The target is an L,D-transpeptidase from Bacillota, a member of an enzyme family that cross-links bacterial cell walls. The sequence shown may be a single domain.

Target: MGHISIDIPSRTLVFVYAGRTYGPYPVGLGKPSTPTPAGHWKVIEKDPNPWWEVLGSRWMGLDVPWGRYGIHGTNAPWSVGRYISNGCIRMYNHDVETIYPLVVLETPVDIVGSYPVSRYARIAR

Starting antibody Fv: VH: QVQLVESGAEVKKPGSSVKVSCKASGGSFSRYAISWVRQAPGQGPEWMGGILVSEDGPKYAPKFQGRVTITADDFAGTVYMELSSLRSEDTAMYYCAKGESFIHPYILEVWGKGTTVTVSS VL: QSVLTQPPSVSAAPGQKVTISCSGSSSDFDGSPTSWYQQLPGTAPKLLIYDDKTRSSGIPDRFSGSKSGTSATLGITGLQTGDEADYYCGTRDKNKGDANVFGGGTKLTVL

Predicted complex (target, then binder):
Amino acid sequence: MGHISIDIPSRTLVFVYAGRTYGPYPVGLGKPSTPTPAGHWKVIEKDPNPWWEVLGSRWMGLDVPWGRYGIHGTNAPWSVGRYISNGCIRMYNHDVETIYPLVVLETPVDIVGSYPVSRYARIAR
Amino acid sequence: QVQLVESGAEVKKPGSSVKVSCKASGGSFSRYAISWVRQAPGQGPEWMGGILVSEDGPKYAPKFQGRVTITADDFAGTVYMELSSLRSEDTAMYYCAKGESFIHPYILEVWGKGTTVTVSS
Amino acid sequence: QSVLTQPPSVSAAPGQKVTISCSGSSSDFDGSPTSWYQQLPGTAPKLLIYDDKTRSSGIPDRFSGSKSGTSATLGITGLQTGDEADYYCGTRDKNKGDANVFGGGTKLTVL
């Protein structure tokens, strides 16, 4: 069983499986007003062909109890590496396709770090 | 928890357009998909399209592609559906509905009360 | 036209059991999850069952769902006059067309 680590300040995802390190991959994360939930989660759902085009090529849902969050591909690759989503973790399609076959249900997902403080982020309040 | 309210009933002429709003209250709007479903008198429901509100990602039923536009104002908690080139067969009750999750768009757990659009000359 | 076939009507007396069937082609229904909706007169549809057999929140256990191959069934026991409604099955289009494909509906009359 592998382990996924997502670092909020750097907007990266690392997957460790069978002694190999995959990544770091750039990720899109939630806006400060709709943040990606820091915590210790696990994969509870997988879809290799999501219905909504904005989810891209793969979906891996998390066990966050207050909302529907997941790690997924995208049809907007320009958004990867930015704080722009509603809280889900966006990957380039080819990156999520690389790790998806190795990620199993119950795979730990740790989302760590804090959102950067902005002295100019009036709208975020 | 989440409650959905459509805008009021409309009477329209053939060839015109209608824009119906759906306002959500009582919960986070950004965590789910909103669908538009219509139901002509005496018939079953018919899915028209939907949107992932937070991703601003609409998707339309093939039957309505080109006539329907769905948009969202995530901050206001409001979704809009515009249907153009109206015909008499577009006379129906129009519902907005919230999906259980955005991964399962076929599960419509919360429905608005509906609004009537009547198309007559 | 609906690709899901339901009987147009069923009836039974109060206290009895009724089943409502929903049949689809293999391309639209086999392997796709099924939902069930109740529509009381003059109201919006209400979700009863999703994922073939999971009851929505607040739905009493006298409503049950099952699925075998290309056929799904809604079961209602202990019928009440308030159960008189139209019932619709639903599924998703496997080809990513419509998110929801609905049956034509079954009118339940409680005698």

The site spans target loop residues N49 to W52, W66 to Y69 and S85 to C88, helical E53 to L55, and strand residues including E45, D47, W59 and R90. Numbering is sequential along each chain, without an antibody numbering scheme.

All structures and binding outcomes here are computed, not measured. Each variant is built from, and compared with, the best design so far: the incumbent.

## Variant 1

Would heavy-chain G50->Y/P105->D raise or lower binding?

Prediction: Lower it sharply. In the starting design, heavy-chain G50 grazes target W52, while heavy-chain P105 rests against target W51 and W52. The variant yields no reliable pose. Crowding by tyrosine or a charge beside the tryptophans could be responsible.

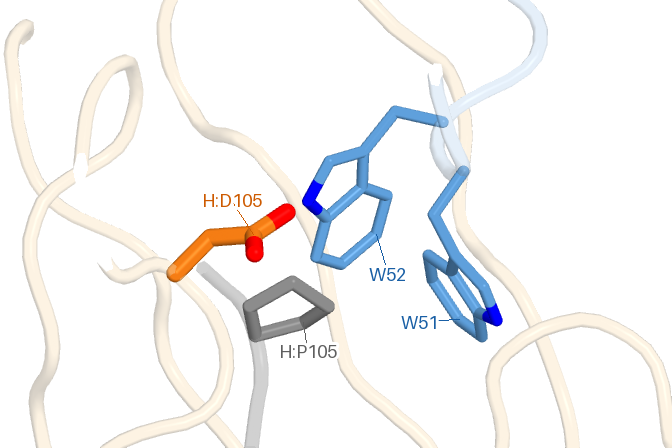
Heavy-chain P105->D overlaid on the earlier pose, with the old side chain gray, the new one orange, and target W51 and W52 blue. The close-ups each come from a single predicted structure, whose polar contacts are dashed; a bond that most other predictions lack is treated as absent in the text.

## Variant 2

Is heavy-chain F102->Y an upgrade?

Prediction: Yes, and it becomes the incumbent. This CDR-H3 ring still lies against target W59 and R68, now also reaching target I44 and hydrogen-bonding to the backbone of target L62. Tyrosine plausibly helps by adding a polar group while preserving aromatic packing.

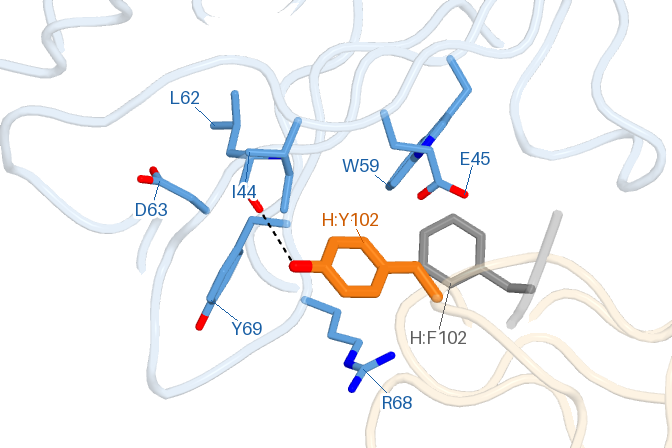
Heavy-chain F102->Y, with the old binder overlaid on the new pose, near target I44, W59, L62 and R68.

## Variant 3

How does heavy-chain Y102->T/P105->V look for binding?

Prediction: Poor; binding deteriorates. Valine keeps proline's contacts with target W51 and W52. Threonine touches target W59 but loses target I44, L62 and R68. The missing ring is a likely cause, though removing proline may also loosen the loop.

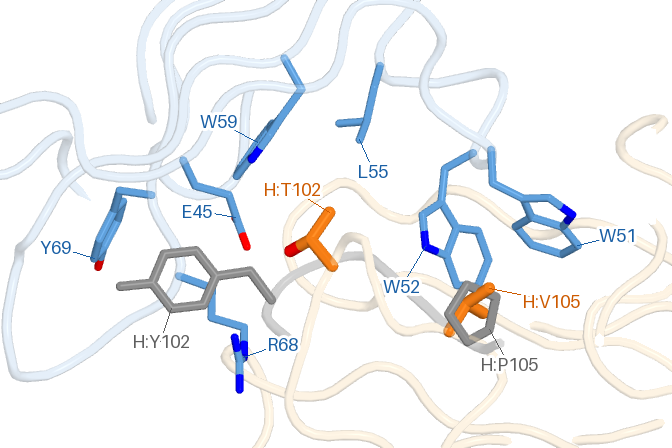
Heavy-chain Y102->T/P105->V near target W51, W52, W59 and R68.

## Variant 4

Which binds more strongly, heavy-chain R31->D/Y106->N or the incumbent?

Prediction: The incumbent. In CDR-H1, aspartate keeps contact with target R68 but gives up arginine's hydrogen bonds to target Y69 and the N86 backbone. In CDR-H3, asparagine loses tyrosine's packing against target W51. Either loss could matter.

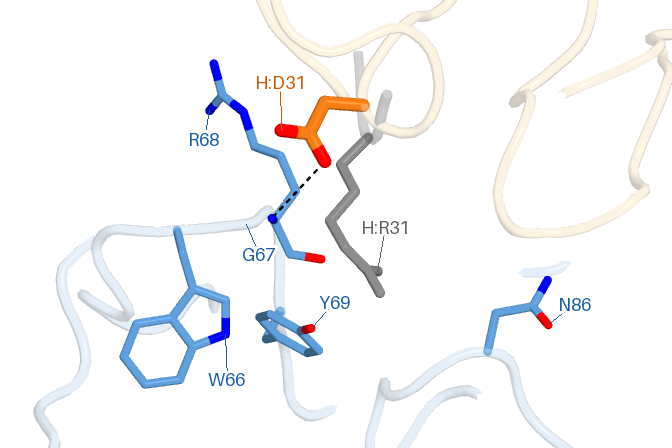
Heavy-chain R31->D near target G67, R68, Y69 and N86.

## Variant 5

Is heavy-chain R31->D/S54->R likely to hurt the interaction?

Prediction: No, it should help greatly, and both substitutions are carried forward. Heavy-chain D31 hydrogen-bonds to the backbone of target R68. In CDR-H2, heavy-chain R54 keeps serine's backbone bond to target N86 and both packs against and hydrogen-bonds to target Y69.

Variant 4 also has the aspartate, so the partner substitution separates the two outcomes. The new arginine seems to take over the old one's hold on target Y69.

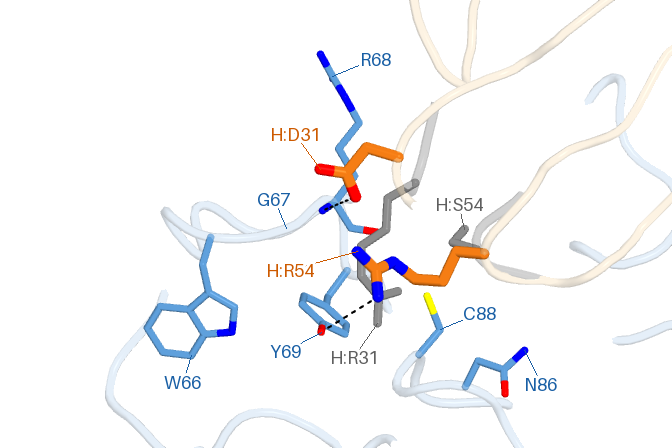
Heavy-chain R31->D/S54->R near target G67, R68, Y69 and N86.

## Variant 6

Would heavy-chain D31->S/A33->V raise or lower binding?

Prediction: Neither, so the incumbent stays. Serine reproduces aspartate's contacts with target G67 and R68, including the hydrogen bond, and valine meets target W52 as alanine does. A negative charge at heavy-chain position 31 therefore seems dispensable.

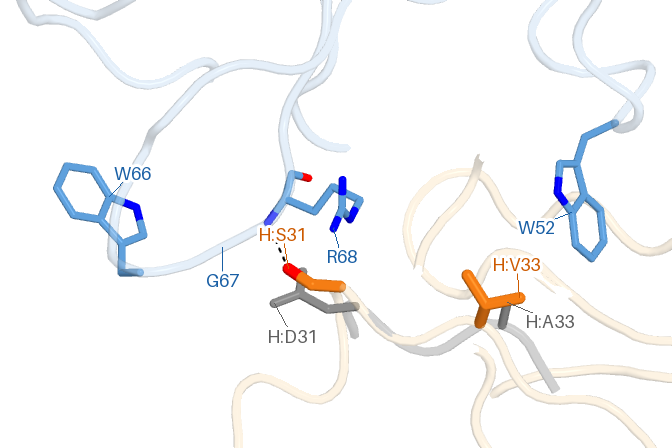
Heavy-chain D31->S/A33->V near target W52, G67 and R68.

## Variant 7

Is heavy-chain A33->G with light-chain K94->R an upgrade?

Prediction: Yes, and both are kept. Glycine reduces contact with target W52, and the CDR-L3 arginine, like the lysine, only brushes target N49. The contacts do not explain the gain.

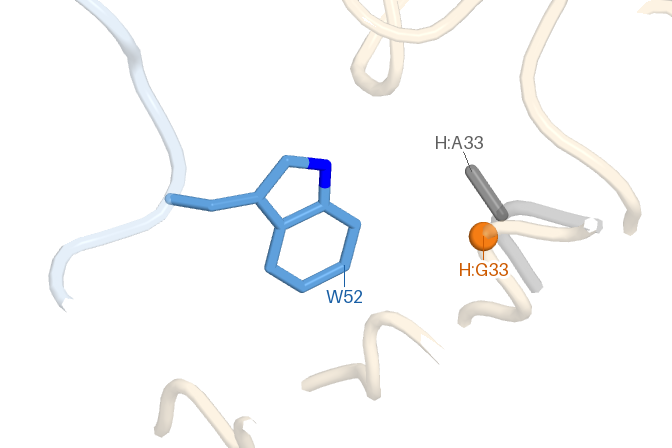
Heavy-chain A33->G beside target W52.

## Variant 8

How does heavy-chain D56->G/Y102->Q look for binding?

Prediction: Unfavorable; binding weakens. Heavy-chain position 56 has no lasting target contact either way. Glutamine hydrogen-bonds to the backbone of target R68 but loses tyrosine's packing against target W59. Polar contacts may be a poor replacement for the ring, although glycine could also unsettle CDR-H2.

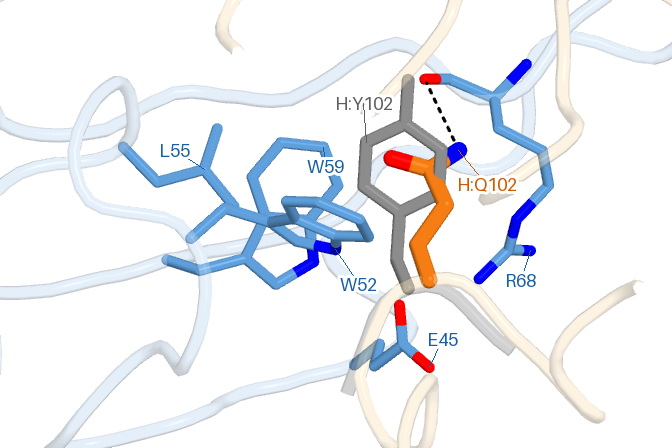
Heavy-chain Y102->Q near target W52, W59 and R68.

## Variant 9

Which binds more strongly, light-chain R92->L or the incumbent?

Prediction: The incumbent, by a wide margin. Both side chains at this CDR-L3 position lie against target W51, but leucine cannot make arginine's hydrogen bond to the backbone of target N49. This lone substitution suggests that hydrophobic contact is insufficient here and that arginine's polar, charged tip matters.

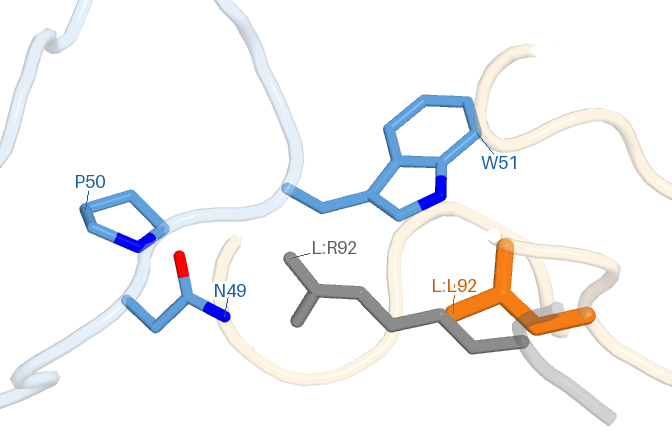
Light-chain R92->L near target N49, P50 and W51.

## Variant 10

Is heavy-chain G50->M with light-chain R94->S likely to hurt the interaction?

Prediction: Yes, badly. Serine, like arginine, only skims target N49. Methionine gains contact with target W51, but heavy-chain W47 loses its own, and heavy-chain R54 loses its hydrogen bond to target Y69. Together with variant 1, this suggests little room at heavy-chain position 50, though neither variant isolates it.

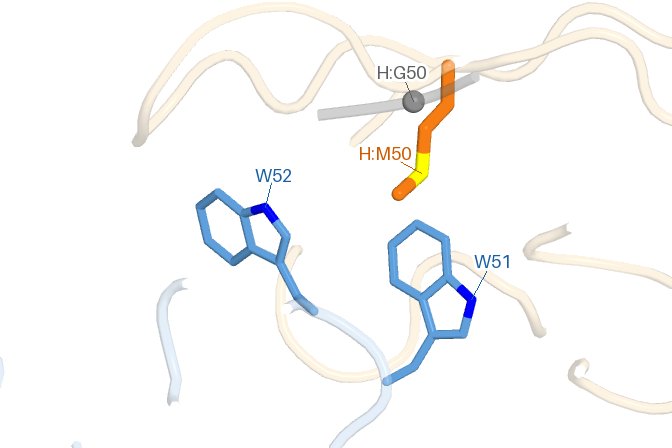
Heavy-chain G50->M near target W51 and W52.

## Variant 11

Would heavy-chain R54->Q with light-chain R94->Y raise or lower binding?

Prediction: Lower it substantially. Glutamine retains only the backbone bond to target N86, losing arginine's contacts with target R68 and Y69. Arginine's reach and flat, hydrogen-bonding tip probably suit this loop better. Light-chain position 94 still hardly meets target N49, but its substitution may contribute.

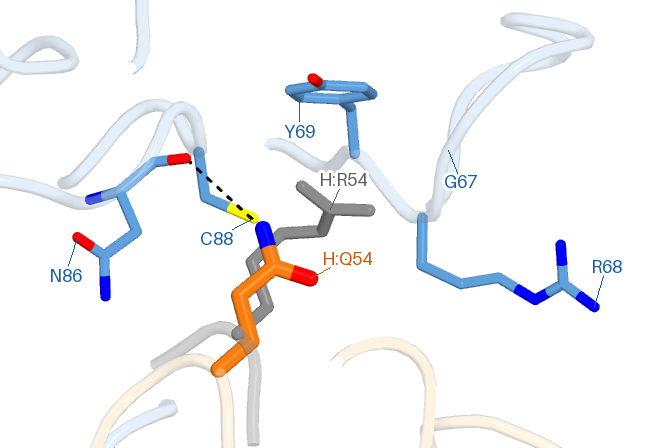
Heavy-chain R54->Q near target R68, Y69 and N86.

## Variant 12

Is heavy-chain S30->L/G33->V an upgrade?

Prediction: Yes, and it becomes the incumbent. Valine restores the packing against target W52 that glycine largely lacks, while heavy-chain position 30 stays clear of the target. Filling space beside the tryptophan may help, but the valine is not isolated, and it brings no net gain over alanine in variant 6.

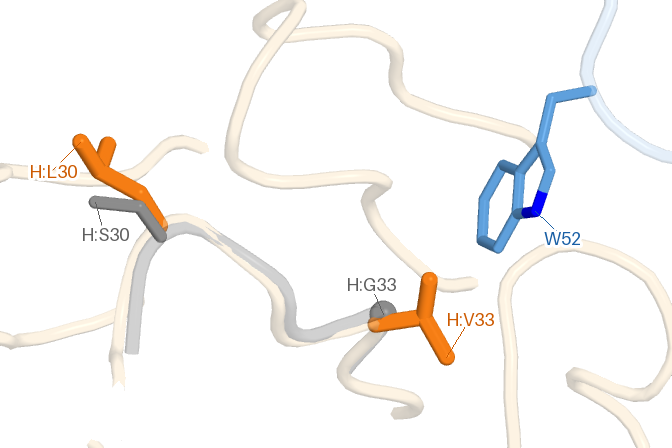
Heavy-chain S30->L/G33->V with target W52.

## Variant 13

How does heavy-chain L52->M/E55->M look for binding?

Prediction: Poor; binding declines. At heavy-chain position 52, methionine preserves leucine's contacts with target W52 and L55. At heavy-chain position 55, it still touches target C88 but loses glutamate's bond to that backbone, its packing against target V54 and its salt bridge with target R90. The lost charge pairing is a plausible cause.

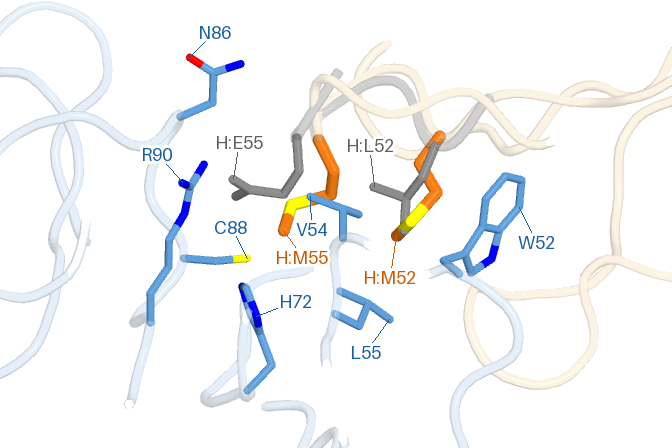
Heavy-chain L52->M/E55->M near target W52, V54, L55, C88 and R90.

## Variant 14

Which binds more strongly, heavy-chain E55->Y/G57->A or the incumbent?

Prediction: The incumbent. Tyrosine adds packing against target L55 and H72 and hydrogen-bonds to the latter, while alanine presses closer to target V54. However, the salt bridge to target R90 and the bond to the target C88 backbone disappear. Extra packing may not compensate, though the alanine could carry its own cost.

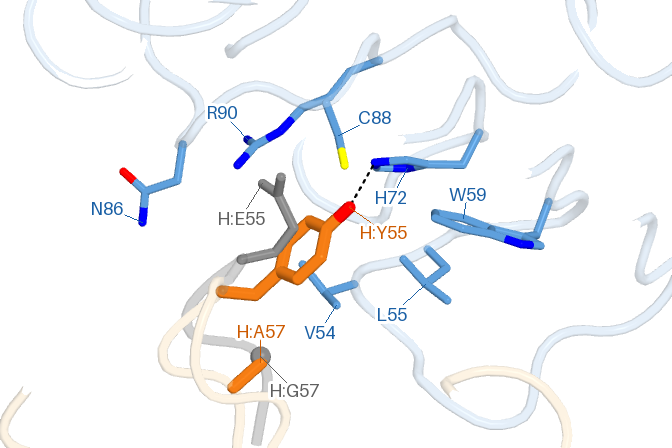
Heavy-chain E55->Y/G57->A near target V54, L55, H72, C88 and R90.

## Variant 15

Is heavy-chain K59->S likely to hurt the interaction?

Prediction: Yes, it likely does. Serine still touches target W51 and W52 but loses lysine's hydrogen bond to the target W51 backbone, presumably for lack of reach. Heavy-chain Y106 and light-chain D98 also lose their packing against that tryptophan.

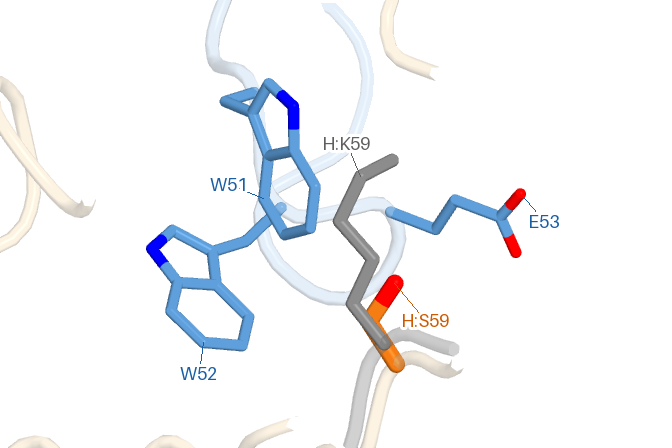
Heavy-chain K59->S near target W51, W52 and E53.

## Variant 16

Would heavy-chain G57->A with light-chain N100->F raise or lower binding?

Prediction: Lower it, most likely. Alanine again settles against target V54, while phenylalanine fails to keep asparagine's contact with target W51. An aromatic residue near a tryptophan does not guarantee packing. Because variant 14 shares the alanine, that substitution also remains suspect.

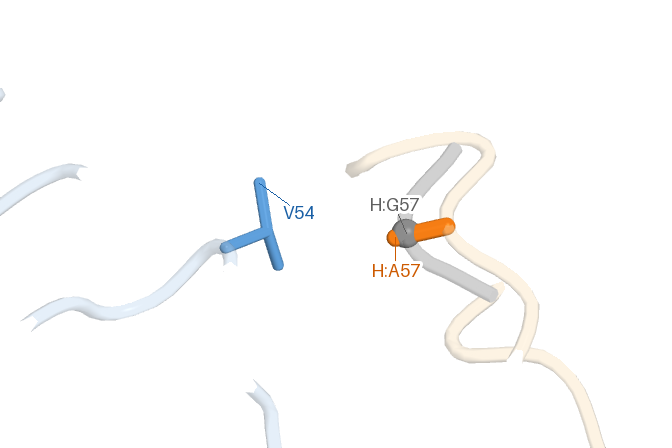
Heavy-chain G57->A beside target V54.

## The resulting design

Variant 12 is the overall best, with a confidently modelled interface and much stronger predicted binding than the start. It carries heavy-chain S30->L/R31->D/A33->V/S54->R/F102->Y and light-chain K94->R.

Final sequence: VH: QVQLVESGAEVKKPGSSVKVSCKASGGSFLDYVISWVRQAPGQGPEWMGGILVREDGPKYAPKFQGRVTITADDFAGTVYMELSSLRSEDTAMYYCAKGESYIHPYILEVWGKGTTVTVSS VL: QSVLTQPPSVSAAPGQKVTISCSGSSSDFDGSPTSWYQQLPGTAPKLLIYDDKTRSSGIPDRFSGSKSGTSATLGITGLQTGDEADYYCGTRDRNKGDANVFGGGTKLTVL

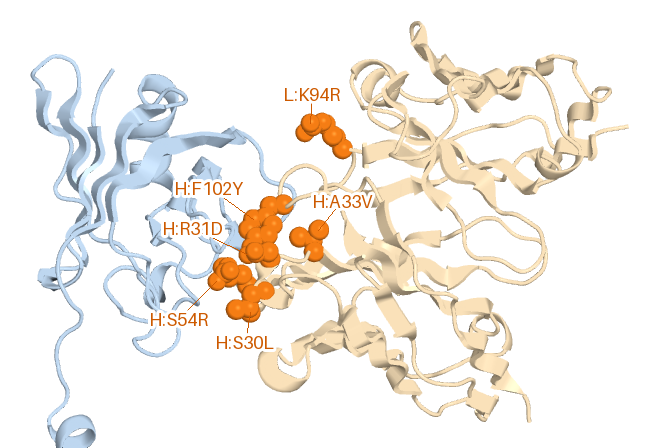
The final complex, with the target pale blue, the binder pale orange and side chains that differ from the start shown as orange spheres.

## What this target wants

The predictions favor enclosing target W51 and W52 with heavy-chain V33, W47, L52, P105 and Y106, backed by long, positive side chains that bond to the target backbone. Light-chain R92 and heavy-chain K59 fill that role, and replacing either one alone weakens predicted binding.

They also favor tyrosine at heavy-chain position 102 against target W59 and R68. Evidence from paired substitutions supports arginine at heavy-chain position 54 against target Y69 and glutamate at heavy-chain position 55 opposite target R90. Heavy-chain position 31 accepts either aspartate or serine.

With less certainty, they favor keeping light-chain R94 and N100 and avoiding added bulk at heavy-chain G50 and G57. Above all, they disfavor giving up a long side chain's hydrogen bond or salt bridge for packing alone.